# Reshaping a nanobody against YjbR from Lentzea

A histidine stood on a helix of the YjbR protein from Lentzea, able to donate or accept a hydrogen bond. Around it lay charged helical residues, a hydrophobic patch and a short loop, which together formed the site for a 112-residue nanobody.

Target sequence, possibly a single domain: MTGTRKDDGRAPEWLHRLARERTRYEEQLGWPAWIVVGQRCLCMRTPGAVVVEQDVALRVVEAVPACGPALHRFDGNWVFLTSTAHVPEGNVRQGVTMLAWPVVELPDTEHSPRWAVAPAAHRPLPTAADVLAAIDLVRGAAAA

Starting nanobody: EVQLVESGGGLVQAGGSLRLSCVASGITISTAALAWYRQPPGNERDWVATILDGNPLYADSVKGRFTVSRDNAKNTLYLQMNSLEPEDTATYYCWDEGRQIWGQGTLVTVSS

Structure prediction before any mutation:
């Protein structure tokens, strides 16, 4: 297709892209993503997430490679997707936010969130407890 | 195996109505990006309508006349075509955008 094709005979390009990416997430990972038409983005509800600053997150994935997947957020934080819903009773740790049943935007273009740690079909999501333990490990090691 | 089978085409007079069906097998359509395309004689396939998670989108040429919908229990996509014009004459195809699979098509002929 050239860039000169008439729009009336073609679906919007974002529709093609998002439909194909949603199918990829569903078929390769089993993730029930959906398209938010008004925002032109791909979203998923996950049982939980743990949000922590990039410096800590980098140390976590270096020390515990199974800790992921994780998204880059524009505020400098990473969002680790987790398999457990954990009802927060406030911040359990300084600079760490736990989310229960959040809706996250999934990467689908260069203009969307990016994977800091990509998901893999054969790697289950960590529990929130697993991620918190990894954070504690790297913070404890730095103090020693 | 994913299959899409269209039906409901036929001969109809201008101003008339027709409803097309596309029965899907091998997939669950509830969140699929399913679309209707049409190919007028001697022309390329043109986009008609897509339903994304219950949100219909239409080509300008059919807005207000055509309605895309689905019945998740029957795993079926529909295209209700009203106020048909001779320019709507085409073979209509069901398309799964994410899997890039076409149906066999159903012919709609609109006579003056």
């Amino acid at each position: 297709m050239t860039g000169t094709r008439k729009d009336d005979g073609r679906a919007p390009e974002w529709l093609h892209r998002l439909a194909r990416e949603r199918t990829r997430y569903e078929e390769q990972l089993g993730w029930p993503a959906w398209i938010v038409v008004g925002q032109r983005c791909l979203c998923m509800r996950t049982p939980g997430a743990v949000v922590v600053e990039q410096d800590v997150a980098l140390r976590v994935v270096e020390a515990v490679p199974a800790c992921g997947p994780a998204l880059h957020r524009f505020d400098g934080n990473w969002v680790f997707l987790t398999s457990t819903a954990h009802v927060p009773e406030g911040n359990v740790r300084q600079g760490v936010t736990m989310l229960a049943w959040p809706v996250v935007e999934l990467p689908d273009t260069e203009h969307s969130p990016r994977w800091a740690v990509a998901p893999a079909a054969h790697r289950p999501l960590p529990t929130a407890a697993d991620v918190l333990a990894a954070i504690d490990l790297v913070r404890g090691a730095a103090a020693a | 195996e994913v299959q899409l089978v269209e039906s409901g085409g036929g001969l109809v007079q201008a101003g008339g109505s027709l409803r097309l069906s596309c029965v899907a097998s091998g997939i669950t359509i509830s969140t699929a990006a399913l679309a209707w395309y049409r190919q007028p004689p001697g022309n390329e396939r043109d986009w008609v309508a897509t339903i994304l998670d219950g949100n219909p989108l239409y080509a300008d040429s059919v807005k207000g006349r055509f309605t895309v919908s689905r019945d998740n229990a029957k795993n079926t996509l529909y295209l209700q075509m009203n106020s048909l014009e001779p320019e709507d004459t085409a073979t209509y195809y069901c398309w799964d955008e994410g899997r890039q699979i076409w149906g066999q098509g159903t012919l709609v002929t609109v006579s003056s």

Nothing was tested at the bench: all structures and binding effects were model predictions. Numbering runs sequentially along each chain rather than following an antibody scheme.

The nanobody's CDR1 met target A19 and R22, while CDR2 covered target W14, L15, W34, I35 and V37. CDR3 lay along the helix from target H16 to E27, and framework W47 rested on the loop from target G9 to P12. Each candidate was built from, and compared with, the best design so far, called the reference.

## D53I, L57V and G98E

With D53I and L57V in CDR2 and G98E in CDR3, the candidate was predicted to bind far more weakly. Binder D53 had formed a salt bridge with target R22 and a hydrogen bond to the backbone of target I35, neither possible for an isoleucine side chain. No reliable pose emerged, so the loss could not be assigned to one replacement.

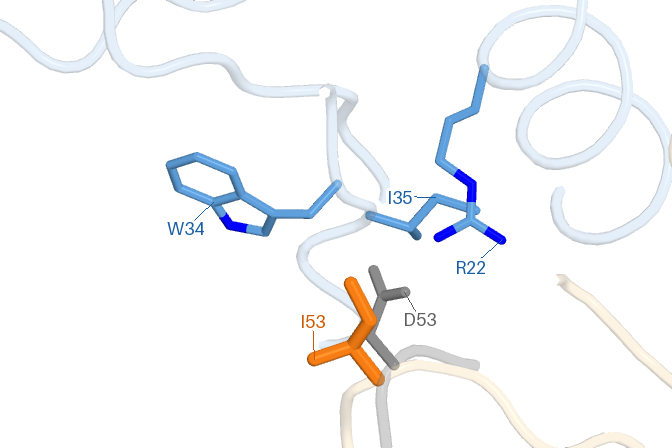
D53I, overlaid on the earlier pose near R22, W34 and I35, with the old side chain gray, the new one orange and target residues blue. Dashes in these pictures mark polar contacts in a single prediction; the discussion ignores those that don't recur across predictions.

## E97D

The lone CDR3 replacement E97D was expected to give a stronger binder. Aspartate kept the glutamate's contacts with target H16 and A19 and its salt bridge to target R20, and added a backbone hydrogen bond with R20. Being one carbon shorter, it may have let the loop settle closer. Elsewhere, binder L52 left target W14, and binder D60 no longer sat near the like-charged target D8. This candidate became the reference.

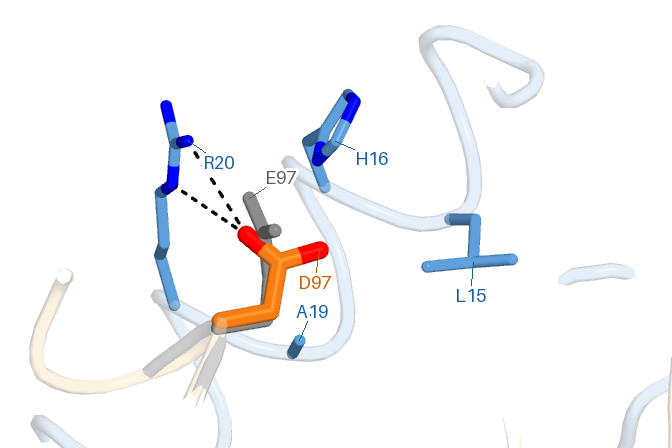
E97D beside target L15, H16, A19 and R20.

## T31E, A32Q, L52I and Q100Y

Combining T31E and A32Q in CDR1, L52I in CDR2 and Q100Y in CDR3 made the predicted binding much weaker. Binder E31 scarcely reached target R22, losing the threonine's backbone hydrogen bond. Yet Q32 hydrogen-bonded to that arginine, I52 added packing on target L15, and Y100 hydrogen-bonded to target R20. The contacts did not explain so large a drop.

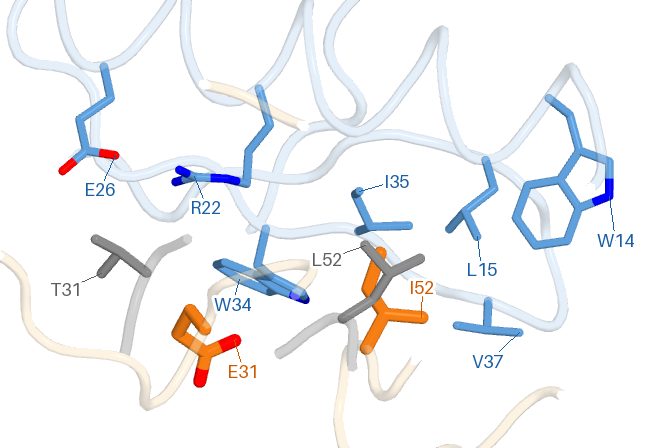
L52I and T31E with target L15, R22, I35 and V37.

## D53L, N55D and Q100E

Predicted binding stayed about level with D53L and N55D in CDR2 and Q100E in CDR3. Binder L53 kept the packing on target W34 but gave up the aspartate's polar bonds. D55 and E100 only grazed target V37 and R20, respectively, and binder D97 lost its bonds to R20. New contacts from binder T31 to target R22 and W34 may have compensated. The reference was unchanged.

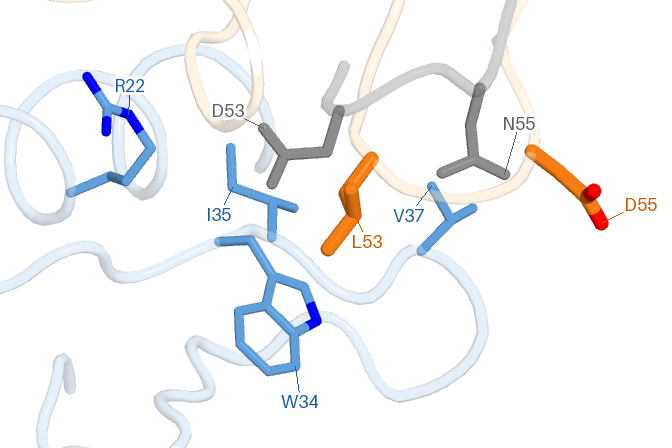
D53L and N55D near target R22, W34, I35 and V37.

## T31Y, T50N, G98Q and R99D

A much weaker binder was expected from T31Y, T50N, G98Q and R99D, which spanned all three CDRs. The candidate had no dependable pose. Binder R99 had paired with target E27, so an aspartate there could have turned attraction into repulsion, although the other replacements may have mattered as much.

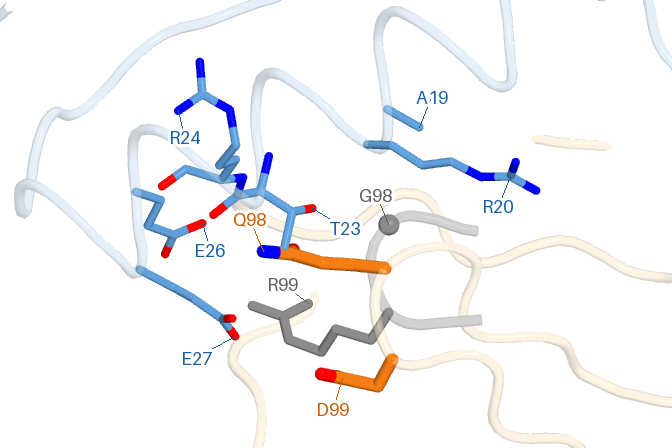
G98Q and R99D, overlaid on the earlier pose near target A19, R20, T23 and E27.

## T31H, T50W, D53E and R99H

The candidate carrying T31H, T50W, D53E and R99H was predicted to bind far more weakly. Tryptophan brought considerable bulk to where binder T50 had touched target L15, and a mostly neutral histidine was a poor substitute in the salt bridge to target E27. With the pose uncertain, both explanations remained conjecture.

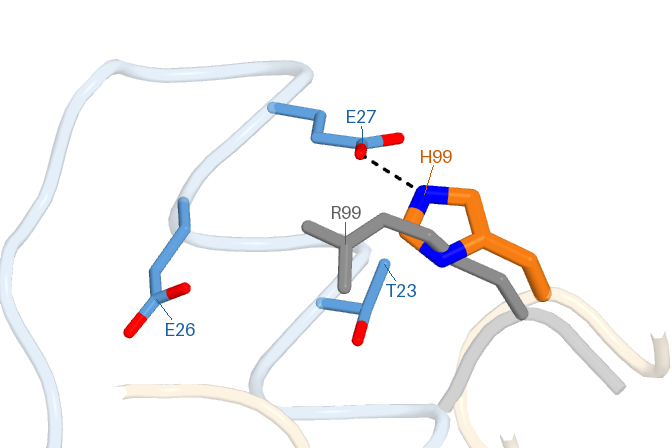
R99H beside target T23, E26 and E27.

## T31N, L57F, G98D and R99S

Together, T31N, L57F, G98D and R99S sharply weakened the predicted binding. Binder L57, which had packed on target L15, became a larger aromatic residue, while CDR3 gained an acid and lost the arginine that reached target E27. No convincing complex was modelled to separate these effects.

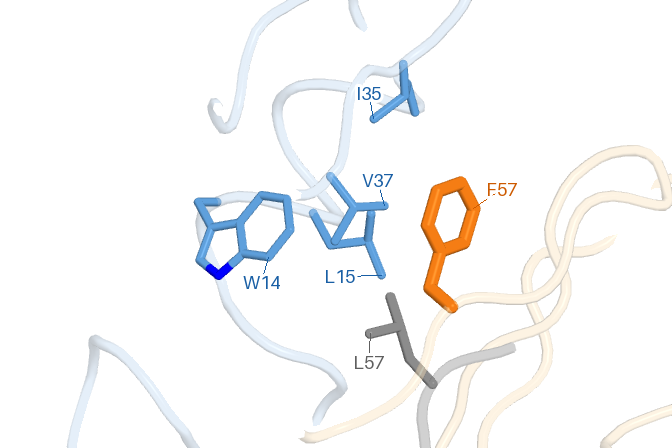
L57F among target W14, L15, I35 and V37.

## A32V, D97S and R99K

A32V in CDR1, with D97S and R99K in CDR3, was expected to produce a far weaker binder. Serine lacked the charge that had paired binder D97 with target R20. Lysine kept the positive charge at binder position 99, but with less reach and fewer hydrogen-bond donors than arginine. The pose was unresolved.

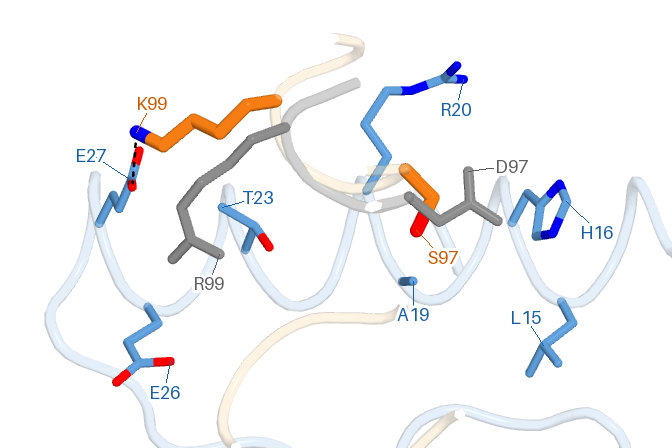
D97S and R99K along target H16, R20, T23 and E27.

## G98S

On its own, G98S in CDR3 was predicted to bind much more weakly. The glycine had only brushed target A19, R20 and T23. Serine packed on T23 and hydrogen-bonded to it, but neighbouring binder D97 lost its packing on A19 and its bonds to R20. Even a small side chain apparently displaced the loop, or disfavored a backbone shape open to glycine. Either effect would fit the earlier candidates that replaced G98.

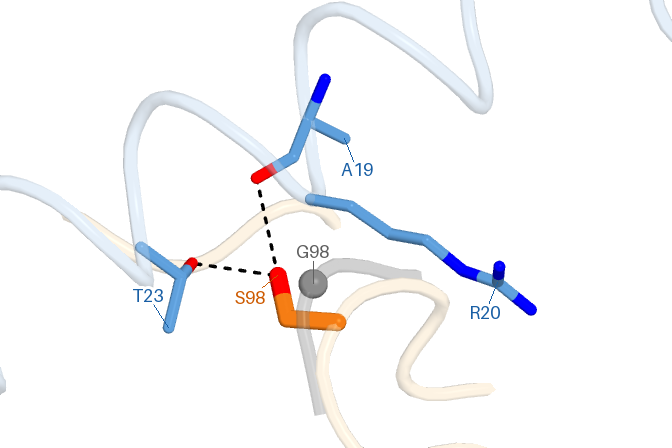
G98S facing target A19, R20 and T23.

## R99H

Taken alone, R99H in CDR3 gave a candidate expected to be a weaker binder. Histidine still packed on target T23, but the salt bridge to target E27 gave way to packing and a hydrogen bond. Binder D97 also lost its backbone bond with target R20. A long, charged side chain seemed to suit this acidic stretch of helix better.

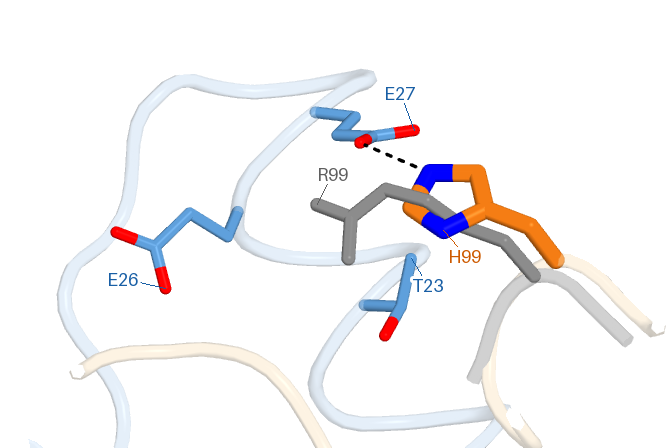
R99H with target T23, E26 and E27.

## T50L

Predicted binding became far weaker with the single CDR2 replacement T50L. Threonine had packed on target L15, so leucine might have seemed a natural partner, yet no trustworthy pose was found. The position may have needed threonine's compact, branched shape or its hydroxyl.

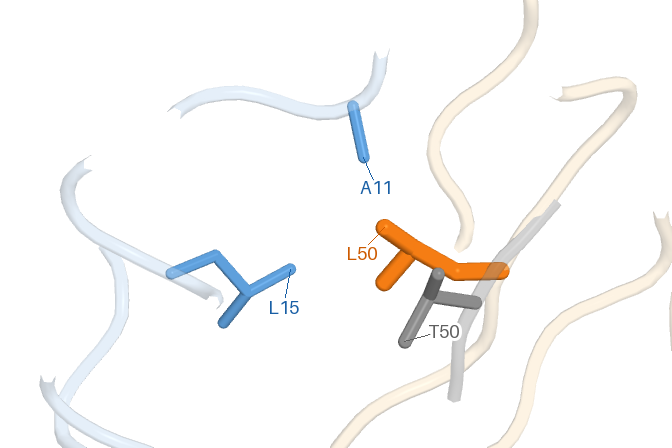
T50L near target A11 and L15.

## A32S, A33V, L52V and Q100E

With A32S and A33V in CDR1, L52V in CDR2 and Q100E in CDR3, the nanobody was predicted to bind more tightly. Binder S32 lost the backbone bond to target R22, V33 kept the packing on target A19, and V52 touched target L15 and I35 instead of I35 and V37.

Where glutamine had simply rested on target R20, binder E100 formed a salt bridge with it and hydrogen-bonded to target H16, while binder D97 released R20. This exchange plausibly helped, but Q100E was never isolated and had hardly engaged R20 in an earlier combination. All four replacements entered the reference.

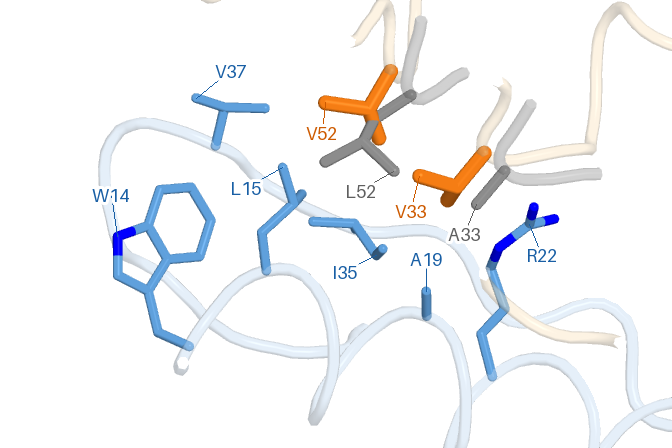
L52V and A33V with target L15, A19, I35 and V37.

## I29V, D53L and G54D

A stronger binder was expected from I29V in CDR1 with D53L and G54D in CDR2. In the reference, binder D53 now barely met target W34 and I35, so it had little to lose, and leucine offered a nonpolar surface that packed on W34. Binder positions 29 and 54 made no lasting contact before or after, though indirect effects were possible. The candidate became the reference, despite binder R99 now lying near the like-charged target R22.

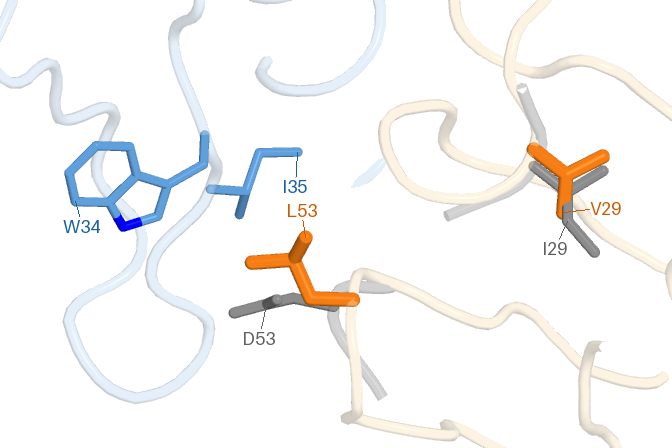
D53L and I29V, with target W34 and I35.

## L57V, D97Y and R99L

L57V in CDR2, joined by D97Y and R99L in CDR3, was predicted to bind far more weakly. Binder L57 had covered target W14 and L15, D97 had hydrogen-bonded to target H16, and R99 had paired with target E26 and E27. The candidate shortened the first and removed both charges, and it could not be placed with confidence.

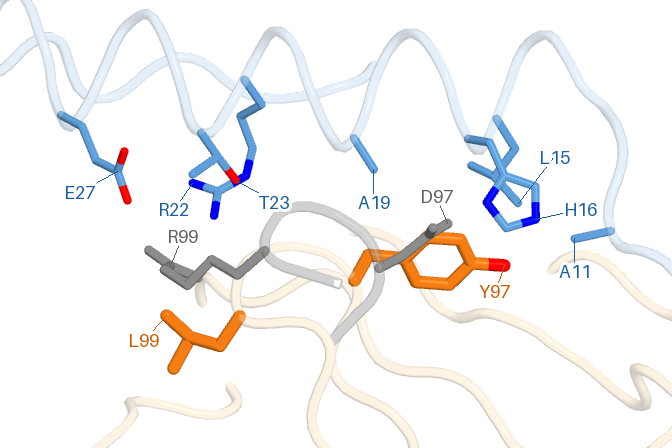
D97Y and R99L near target H16, A19, T23 and E27.

## L53K, L57P, D97I and G98H

The set L53K, L57P, D97I and G98H was expected to make a much weaker binder. In CDR2, lysine put a charge where leucine had met target W34, and proline constrained the backbone. In CDR3, isoleucine's side chain could not hydrogen-bond to target H16, and histidine took the glycine's place. Without a reliable pose, all remained suspects.

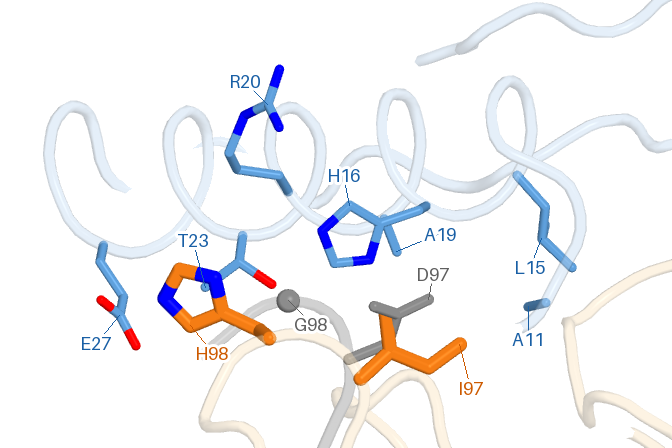
D97I and G98H beside target H16, A19, R20 and T23.

## T31W, L57Y and R99H

Much weaker binding was predicted for T31W, L57Y and R99H, one in each CDR. Binder W31 kept the backbone bond to target R22 and added packing on target W34, which binder L53 no longer touched. Y57 preserved the leucine's contacts. H99 hydrogen-bonded to target E27 without the arginine's salt bridges, and binder E100 lost target H16, although D97 regained target R20. The earlier single R99H replacement suggested that histidine accounted for part of the decline.

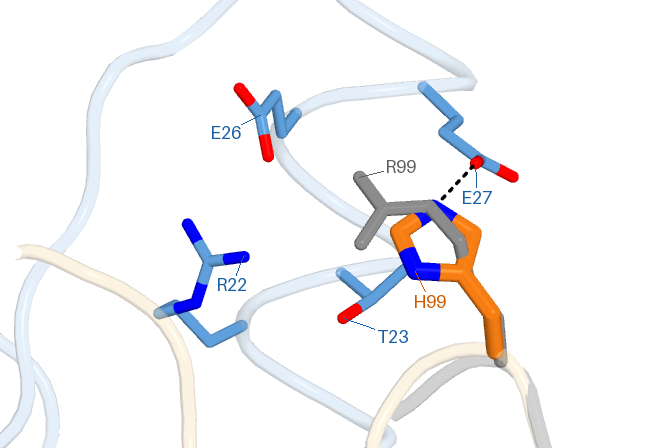
R99H near target R22, T23, E26 and E27.

## D97E

Restoring glutamate in CDR3 with D97E left the expected binding essentially unchanged. Both acids hydrogen-bonded to target H16 and packed on H16 and A19. In the framework, binder Y37 gained a hydrogen bond to the backbone of target A11, while binder D46 left target G9. Aspartate's earlier advantage thus seemed to depend on context, perhaps because binder E100 now engaged target R20. The reference kept D97.

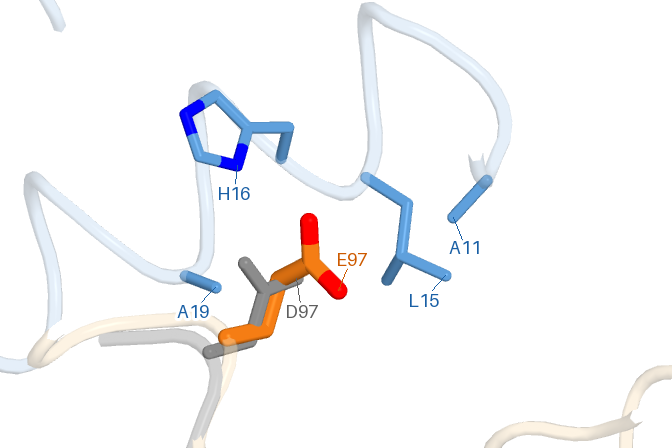
D97E with target A11, L15, H16 and A19.

## V33I, T50G, N55A and G98Y

With V33I, T50G, N55A and G98Y, the candidate was predicted to bind far more weakly. The CDR2 replacements trimmed side chains that had touched target L15 and V37, while the other two added bulk near target A19. No credible pose resulted, consistent with the separate losses on replacing binder T50 and G98.

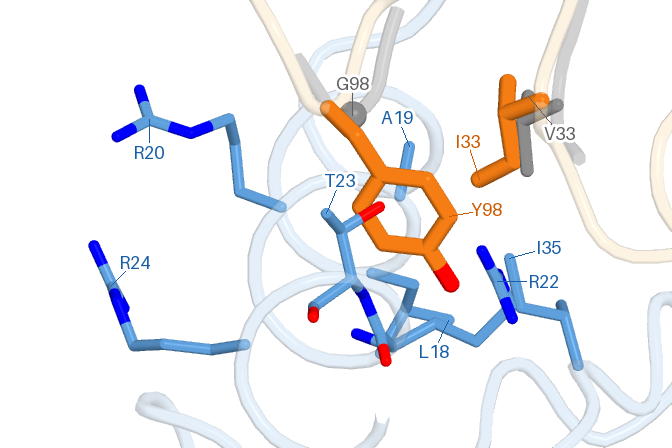
G98Y and V33I, overlaid on the earlier pose near target A19, R20, R22 and T23.

## The resulting nanobody

The best design carried I29V, A32S, A33V, L52V, D53L, G54D, E97D and Q100E. It had a confidently modelled interface and was predicted to bind far more tightly than the starting nanobody.

Final sequence: EVQLVESGGGLVQAGGSLRLSCVASGITVSTSVLAWYRQPPGNERDWVATIVLDNPLYADSVKGRFTVSRDNAKNTLYLQMNSLEPEDTATYYCWDDGREIWGQGTLVTVSS

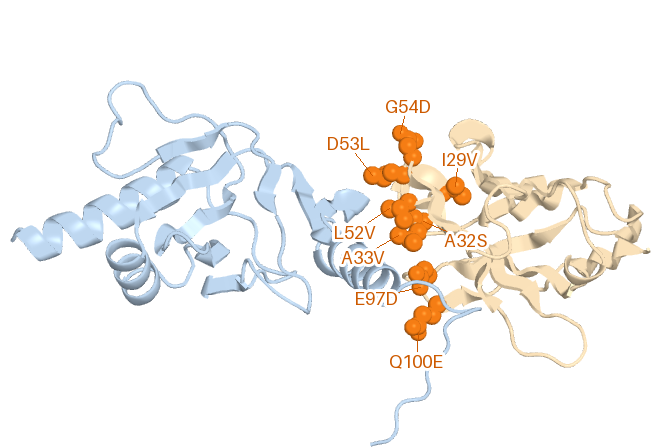
The final complex, with the target pale blue, the binder pale orange and side chains that differ from the start as orange spheres.

## What this target wanted from a binder

Along the helix, the predictions favored complementary charges in CDR3: an acid at binder position 97 for target H16, glutamate at 100 for target H16 and R20, and arginine at 99 for target E26 and E27. Glycine was favored between them at 98.

On the hydrophobic patch, they favored modest side chains: binder T50 against target L15, V52 against I35 and V37, L53 against W34, and L57 against W14 and L15. Binder V33 covered target A19, N55 touched target V37, and T31 held target R22 through a backbone bond. Apart from T50, these positions were varied only in combinations, so their preferences were less certain. Framework D46 and W47 met the target loop but were never replaced.

The clearest things to avoid were a side chain at binder position 98, leucine in place of T50, and histidine in place of R99. A new contact did not improve predicted binding when, as with G98S, it came at the expense of a neighbour's hold on the helix.